The surface that this minibinder covered on its target, a bacterial spore coat U domain protein, was a patch of strands and loops, rich in threonine and glycine, with a cluster of hydrophobic side chains. Binding was never measured, and every structure and outcome described here came from a computer prediction.

Target sequence: MKKILMALTSAATLLCASGAANAAGTIQGNLGVTLTIGAGCVVGGGNSAGSANDFGSIDFGTYSSLSNIIDASATGSGGAGTLSLTCTTGTAYTVALNNGLHVGAGNQRQMASTAGSLIKYNLYQDQARATAWSSGANALTGTGTGAAVPLIVYARVPAAATTPDPDTYNDTVTMTVTW

Starting binder, 77 residues: QYNPDYQIPEKEMRKQIKQFEDAFESTDDPDELELYLKMFRGYRKIAGIDKDPRKLRIFKRHERRFERILEEARRRQ

This is the structural model for those sequences.
Amino acid sequence: MKKILMALTSAATLLCASGAANAAGTIQGNLGVTLTIGAGCVVGGGNSAGSANDFGSIDFGTYSSLSNIIDASATGSGGAGTLSLTCTTGTAYTVALNNGLHVGAGNQRQMASTAGSLIKYNLYQDQARATAWSSGANALTGTGTGAAVPLIVYARVPAAATTPDPDTYNDTVTMTVTW
Amino acid sequence: QYNPDYQIPEKEMRKQIKQFEDAFESTDDPDELELYLKMFRGYRKIAGIDKDPRKLRIFKRHERRFERILEEARRRQ
């Protein structure tokens, strides 16, 4: 049994020596290659960590008084970059922002300290801060071209007569891209 | 995705140019401005702007303005 297997191995070696030198032939076949692109949108400049996307942050900075308006804009979580939106050609889309975790009367967005103090802030679609950004009629809309466009959240803390206690004030807003 | 027959409607082009204008006004950082300029330049071919001389003139006017904004930001570094 083992010597027969060694003989077959030697016969295989002989077949390699005798078959390869003079044989000529061609085998041809087709390989199908397919890719399908569906309608949709991609947000660039955000990061995914754990169970949810991170679309960056807005940091108004540090102040001793709220007597003047304070403006800021969102930055992408990947550093100095900005979020971008790329939607397939002709795809109508909507980008909605919720009212955060500490919404007050009249759907007023607020940042909260751990002590429960509140600071009002607003979100806008434009750098001039003339067009509010929320949901429904106040959502951002557009039509995809296949090209990336900047996706920037403009923010403002309005002037206030009183300044709350020194602390860090936070909120979380969910951005939803729908198509 | 690129569609060689697509041409952006003028209303949508103006709306998206406004988004670029706002982005260029939102920052003095040359790295961010360079990113926005790259996005804007890529937009031209994909949106079919080259196929309409009027849209191309509008696009080129804004491109020159955005280039100047970037150049000024670089000088301040």

The binder's first helix supplied much of the starting interface. Its Glu12, Lys15 and Gln16 hydrogen-bonded to the target strand carrying Thr141 and Thr143, while its Phe20 lay against target Val149 and Pro150. The second helix and the N-terminal loop covered neighbouring ground. Each variant added one mutation to the running best, initially the starting design, and was compared with it.

Met39Ser was predicted to make the binder bind far worse. In the second helix, the methionine had rested against target Ser84 and Pro150; with serine, no reliable binding arrangement emerged. A short, polar side chain probably could not replace methionine's nonpolar reach toward the proline ring. Met39 stayed.

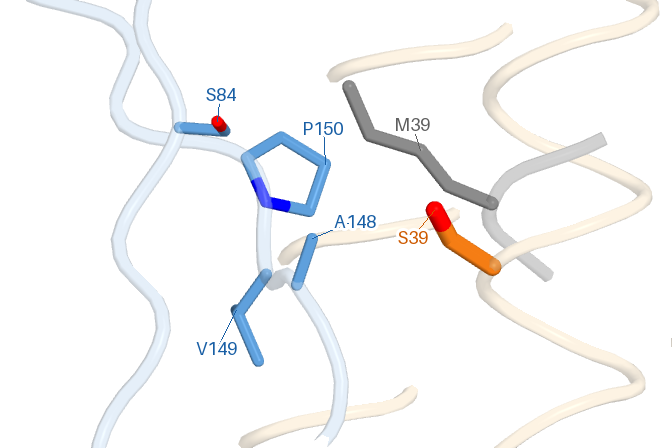
Met39Ser is shown with the old side chain in gray, the new one in orange, and target Ser84, Ala148, Val149 and Pro150 in blue. Here and below, any dashes link polar atoms that lie close in one sampled model; a bond that most other predictions lack is treated as absent in the text.

With Arg74Lys, the target was expected to be held about equally tightly. Neither residue made lasting contact from this third-helix position, and the swap preserved the positive charge. Binder Tyr43 picked up a contact with target Ala147 without evident benefit, and the mutation was not kept.

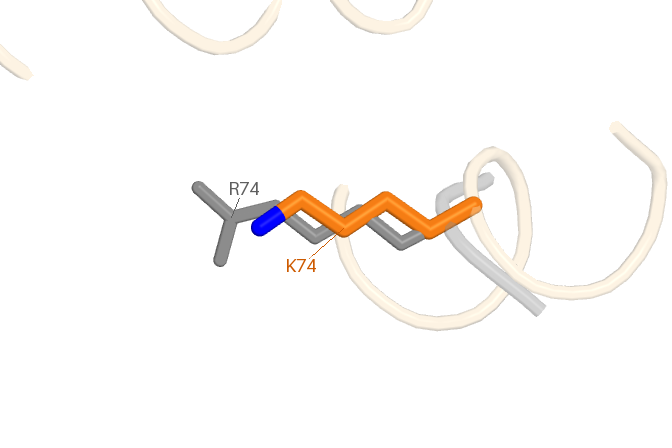
Arg74Lys is shown with no target residue near enough to draw.

Asp29Thr left an about equally good binder in the prediction. This loop position had no steady contact with the target before or after, so removing its negative charge seemed to matter little. The starting design remained the running best.

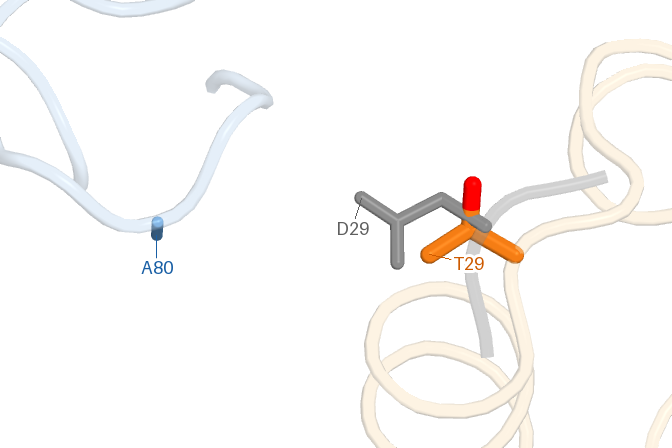
Asp29Thr is shown with target Ala80.

The Asp22Tyr variant was predicted to bind far more weakly than the running best. The first-helix aspartate had fitted against target Asp126, Gln127 and Tyr154, with its backbone hydrogen-bonded to that tyrosine. The variant could not be placed on the target with confidence, perhaps because an aromatic ring was too bulky for this spot, and it was dropped.

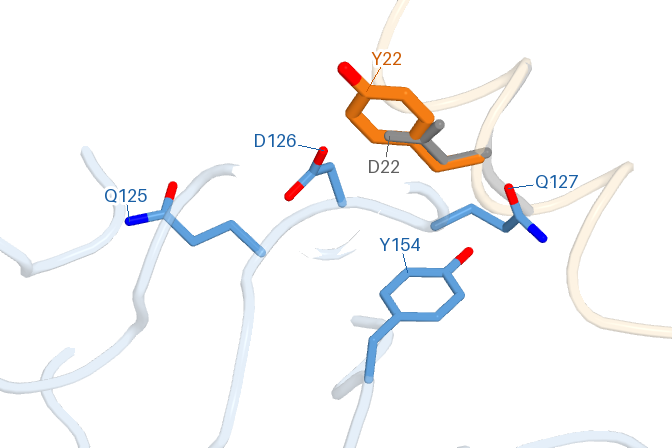
Asp22Tyr is shown with target Gln125, Asp126, Gln127 and Tyr154.

Glu12His was expected to weaken the complex greatly. The glutamate had lain against target Thr143 and hydrogen-bonded to its backbone, whereas histidine gave no dependable bound structure. A carboxylate on a flexible arm is well suited to accepting hydrogen bonds from a strand, a job the stiffer ring plausibly could not do. Glu12 was retained.

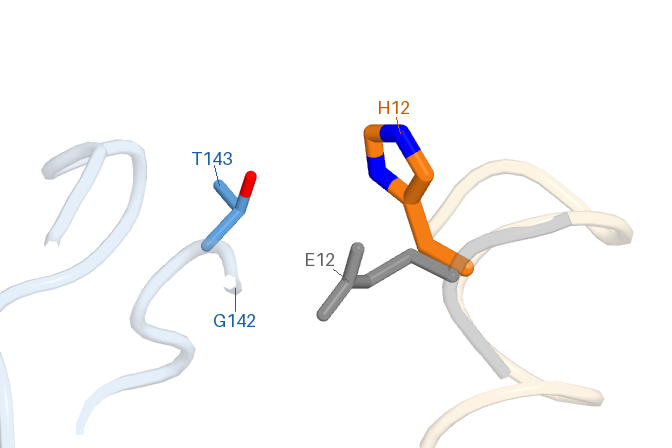
Glu12His is shown with target Gly142 and Thr143.

The computed consequence of Glu12Tyr was a large loss in binding. Again the glutamate's hold on target Thr143 gave way to an uncertain placement of the whole binder. Tyrosine can form hydrogen bonds, but its size and geometry apparently made it a poor substitute, and it was set aside.

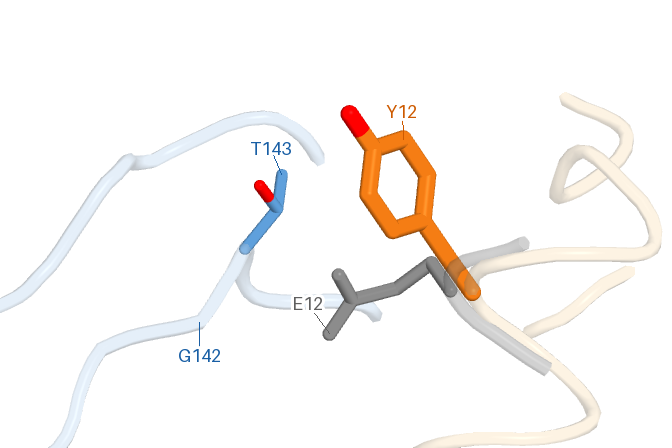
Glu12Tyr is shown overlaid on the earlier design's pose, with target Gly142 and Thr143.

Gln16Leu made little difference to predicted binding. The glutamine's hydrogen bond to the backbone of target Thr143 disappeared, and leucine only grazed target Val149. Binder Glu12 also lost its bond to that backbone, and binder Tyr6 and Ile8 left target Thr145. In exchange, binder Gln19 met target Val149, while binder Tyr43 settled against target Thr145 and hydrogen-bonded to the Ala147 backbone. These gains may have offset the losses, but Gln16 stayed.

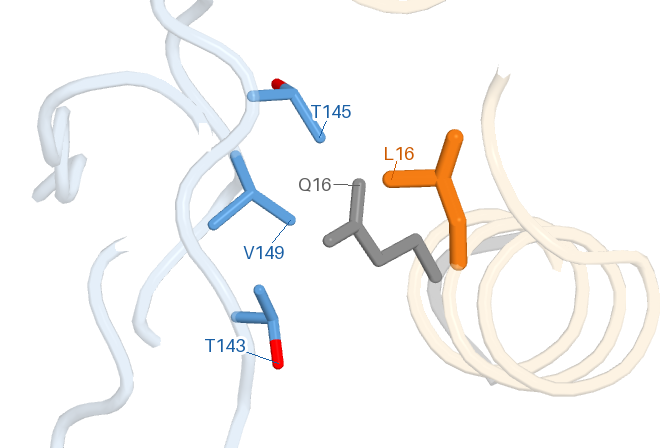
Gln16Leu is shown with target Thr143, Thr145 and Val149.

With Asp29Ala, the target was expected to be held more tightly. Like the aspartate, alanine made no steady contact from the loop, but binder Tyr43 now lay against target Ala147 and Val149. Threonine had also removed the charge here without helping, so an indirect effect of alanine on the loop's shape was one possibility; the local contacts offered no explanation. This variant became the running best.

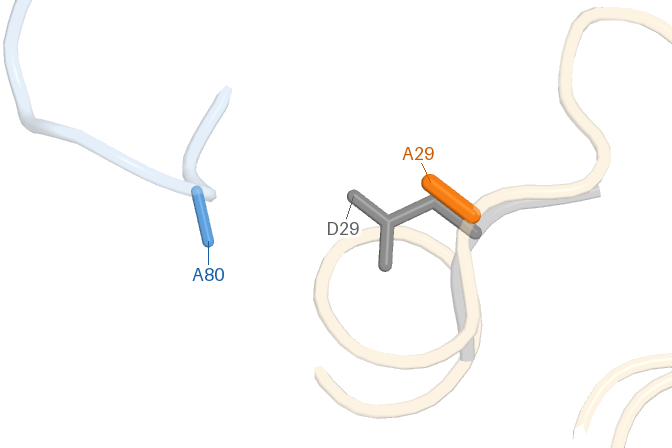
Asp29Ala is shown with target Ala80.

Tyr6Asn left a much weaker binder in the prediction. From the N-terminal loop, the tyrosine had spanned target Thr89 and Thr145, whereas asparagine scarcely reached Thr89. Binder Glu12 and Gln16 also lost their hydrogen bonds to the backbone of target Thr143. The broad ring probably helped seat this end of the binder, and it was kept.

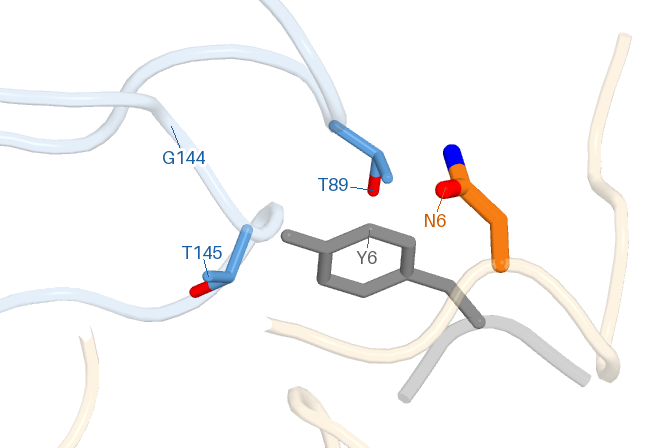
Tyr6Asn is shown with target Thr89, Gly144 and Thr145.

The Gln19Arg variant was predicted to bind far more strongly than the running best. From the first helix, glutamine had only brushed target Leu140, Val149 and Pro150. Arginine packed against target Leu140 and hydrogen-bonded to the Thr141 backbone, suggesting that its long stem and donor-rich tip both suited this strand. Binder Gln16 switched its hydrogen bond from target Thr143 to Tyr93, binder Lys15 lost a bond to target Thr141, and binder Tyr43 reached target Thr145. Gln19Arg was carried forward with Asp29Ala.

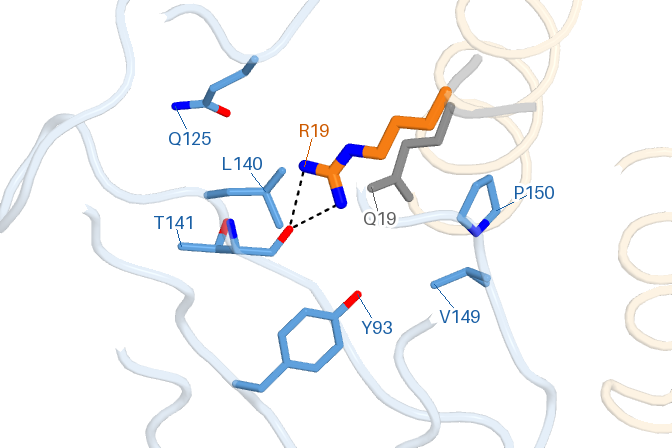
Gln19Arg is shown with target Tyr93, Gln125, Leu140, Thr141, Val149 and Pro150.

Asp22Glu was expected to weaken the complex sharply. Glutamate still touched target Asp126 and Gln127, but its negative charge now sat close to that of Asp126, and the backbone of binder Ala23 lost its hydrogen bond to target Tyr154. One extra methylene seemed enough to introduce repulsion and disturb the fit. The mutation was rejected.

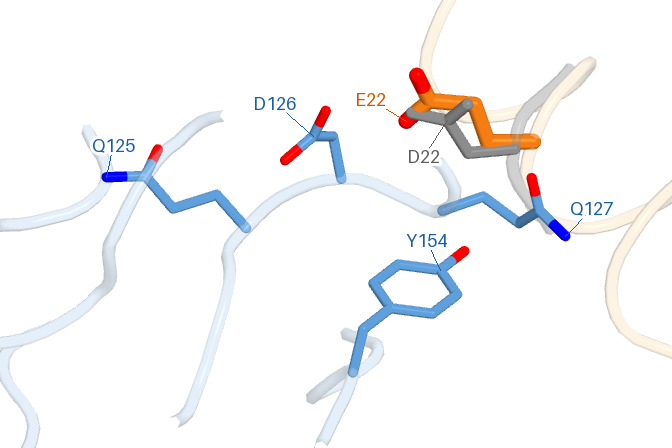
Asp22Glu is shown with target Gln125, Asp126, Gln127 and Tyr154.

For Arg19Ser, the computed result was a large loss in binding. Serine kept neither the packing against target Leu140 nor the bond to the Thr141 backbone, presumably because it was too short. Binder Ile8 also lost contact with target Thr145, and binder Glu12 lost its contact with target Gly142 and its bond to the Thr143 backbone. Arg19 stayed.

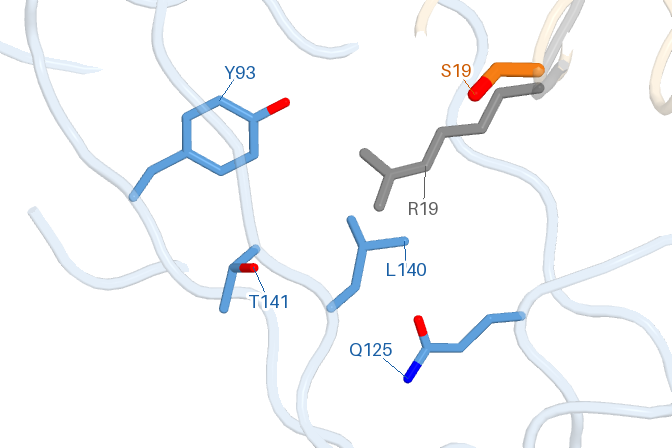
Arg19Ser is shown with target Tyr93, Gln125, Leu140 and Thr141.

Leu35Glu was predicted to make binding far worse. The second-helix leucine had rested on target Thr82, while glutamate lay against target Ala80. Binder Glu32 took up the Thr82 contact, and binder Arg19 gained hydrogen bonds to target Tyr93 and the Pro150 backbone, but binder Ile8 and Glu12 lost packing contacts. A charge in place of a nonpolar contact may have shifted the binder unfavorably, and the variant was discarded.

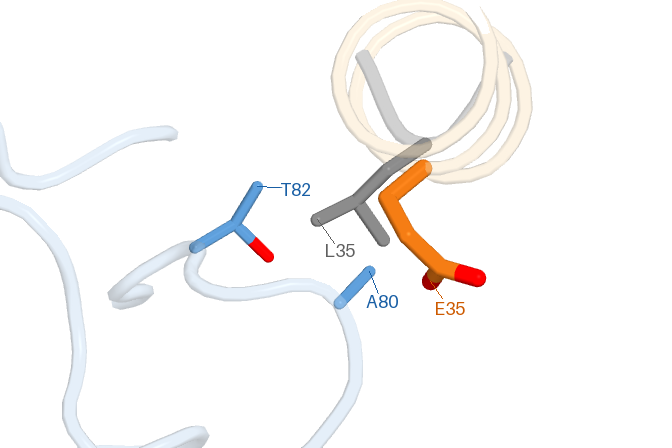
Leu35Glu is shown with target Ala80 and Thr82.

With Glu12Asn, the target was expected to be held much more weakly. Glutamate had contacted target Gly142 and Thr143 and bonded to the latter's backbone; the shorter, neutral asparagine hardly touched Thr143. Binder Lys15 regained a bond to target Thr141, but binder Gln16 traded target Tyr93 for Val149, and binder Met39 left target Ala148. Together with the ring substitutions, this suggested a need for glutamate's reach, its charge or both. Glu12 remained.

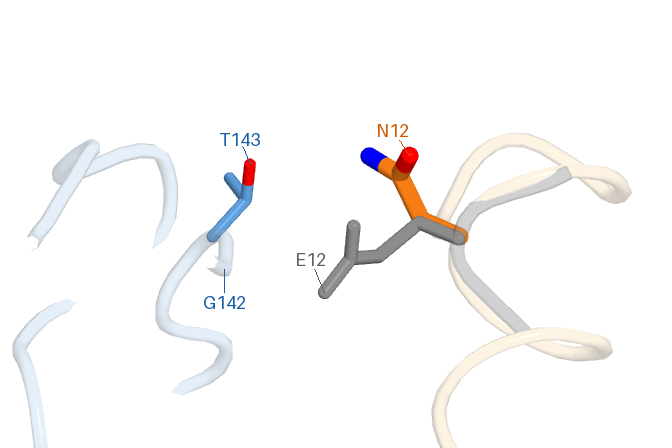
Glu12Asn is shown with target Gly142 and Thr143.

Gln16His left the design a far weaker binder, as modelled. Histidine exchanged glutamine's hydrogen bond to target Tyr93 for one to the Thr143 backbone and a contact with Val149. Binder Arg19 gained target Tyr93 and Val149 but left Leu140, and binder Glu12 lost target Gly142 and its Thr143 backbone bond. Since leucine had been tolerated before Arg19 arrived, the ring may have upset its neighbours in this newer setting. It was not kept.

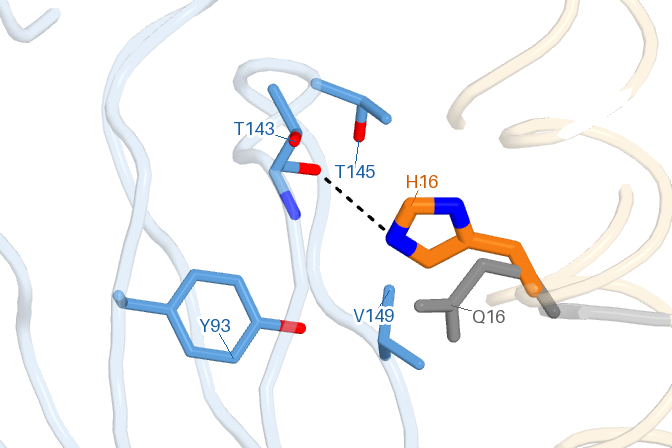
Gln16His is shown with target Tyr93, Thr143, Thr145 and Val149.

The computed effect of Ile46Gly was a gain in binding. The second-helix isoleucine had pressed against target Gly146 and Ala147, whereas glycine only skimmed target Thr145. Binder Glu12 and Lys15 gained hydrogen bonds to target Thr143 and Thr141, respectively, and binder Gln16 moved from target Tyr93 to Val149. Binder Ile8 lost target Thr145, and binder Glu12 lost target Gly142. Removing bulk opposite the target loop possibly let the first helix sit better along the strand. This variant became the running best.

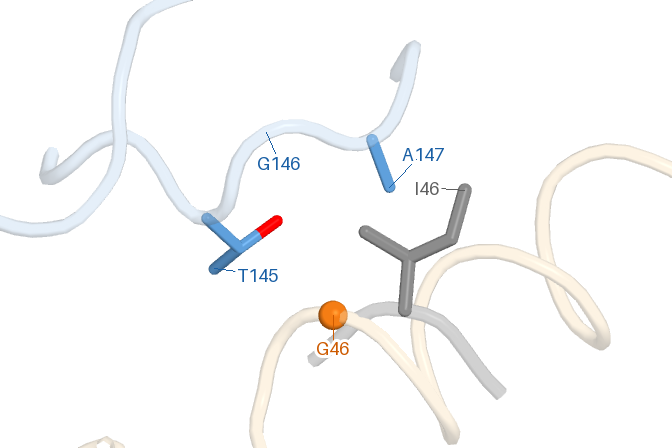
Ile46Gly is shown with target Thr145, Gly146 and Ala147.

Asp22Leu was predicted to make the binder bind far worse. The aspartate had by now added a hydrogen bond to the backbone of target Gln127 to its contacts with Asp126, Gln127 and Tyr154. Leucine's side chain could make no such bond, and no trustworthy complex emerged. As with tyrosine and glutamate, the likely lesson was that this site needed a short, polar residue. Asp22 stayed.

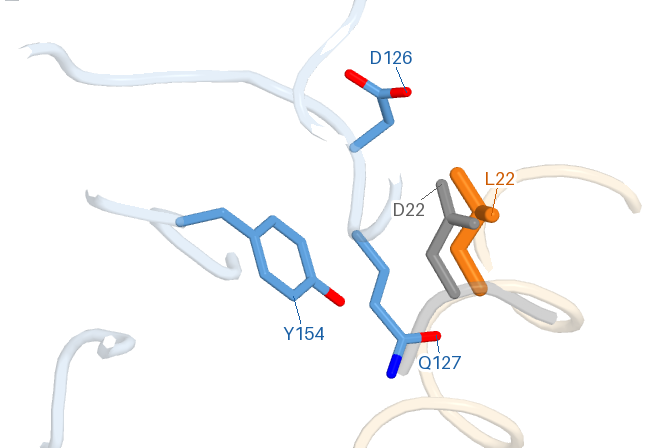
Asp22Leu is shown with target Asp126, Gln127 and Tyr154.

With Leu35Met, the target was expected to be held about as tightly as before. Leucine now touched target Thr82 only lightly, and methionine packed against it more fully, to no clear advantage. The position seemed to accept either nonpolar side chain, in contrast to glutamate, and the running best was unchanged.

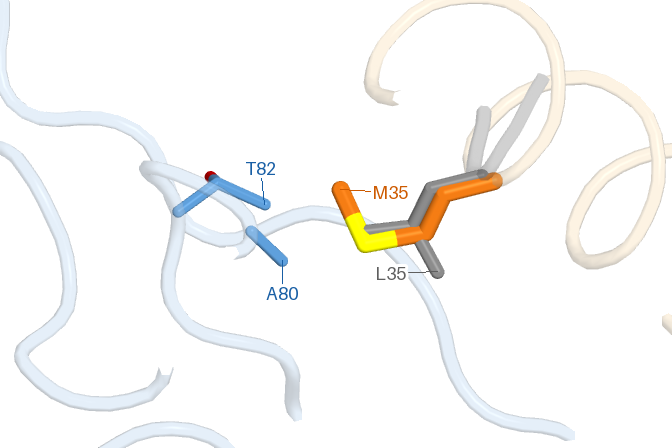
Leu35Met is shown with target Ala80 and Thr82.

The best design overall combined Gln19Arg, Asp29Ala and Ile46Gly. It was predicted to bind far better than the starting design, with a confidently modelled interface.

Final binder: QYNPDYQIPEKEMRKQIKRFEDAFESTDAPDELELYLKMFRGYRKGAGIDKDPRKLRIFKRHERRFERILEEARRRQ

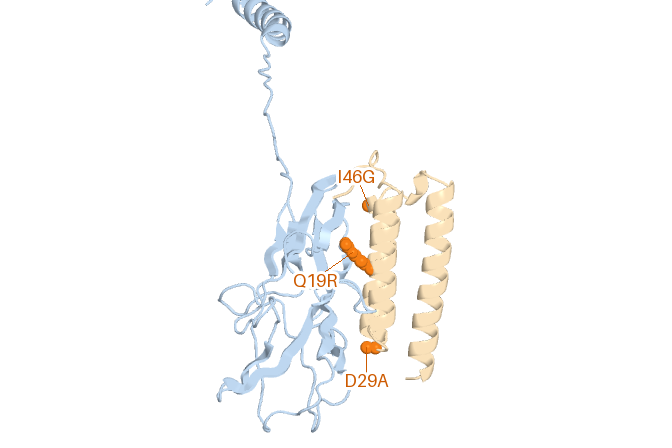
The whole final complex is shown with the target in pale blue, the binder in pale orange and the side chains that differ from the start as orange spheres.

Against this target, the predictions favored a first helix that offered long, polar side chains to the strand from target Leu140 to Thr143: binder Glu12 for Thr143, Lys15 for Thr141, and Arg19 for Leu140 and the Thr141 backbone. They also favored a compact aspartate at binder position 22, beside target Asp126, Gln127 and Tyr154, and a broad ring at binder position 6, against target Thr89. Binder Phe20, Tyr36, Met39 and Tyr43 covered the hydrophobic area around target Val149, Pro150 and Ile152, although of these only Met39 was varied. Glycine was preferred to isoleucine at binder position 46, and alanine helped at 29, apparently indirectly. The changes to avoid in the binder were shortening residues 6, 12, 19 or 39, placing a ring at 12 or histidine at 16, enlarging 22 even with its charge preserved, and putting a negative charge at 35.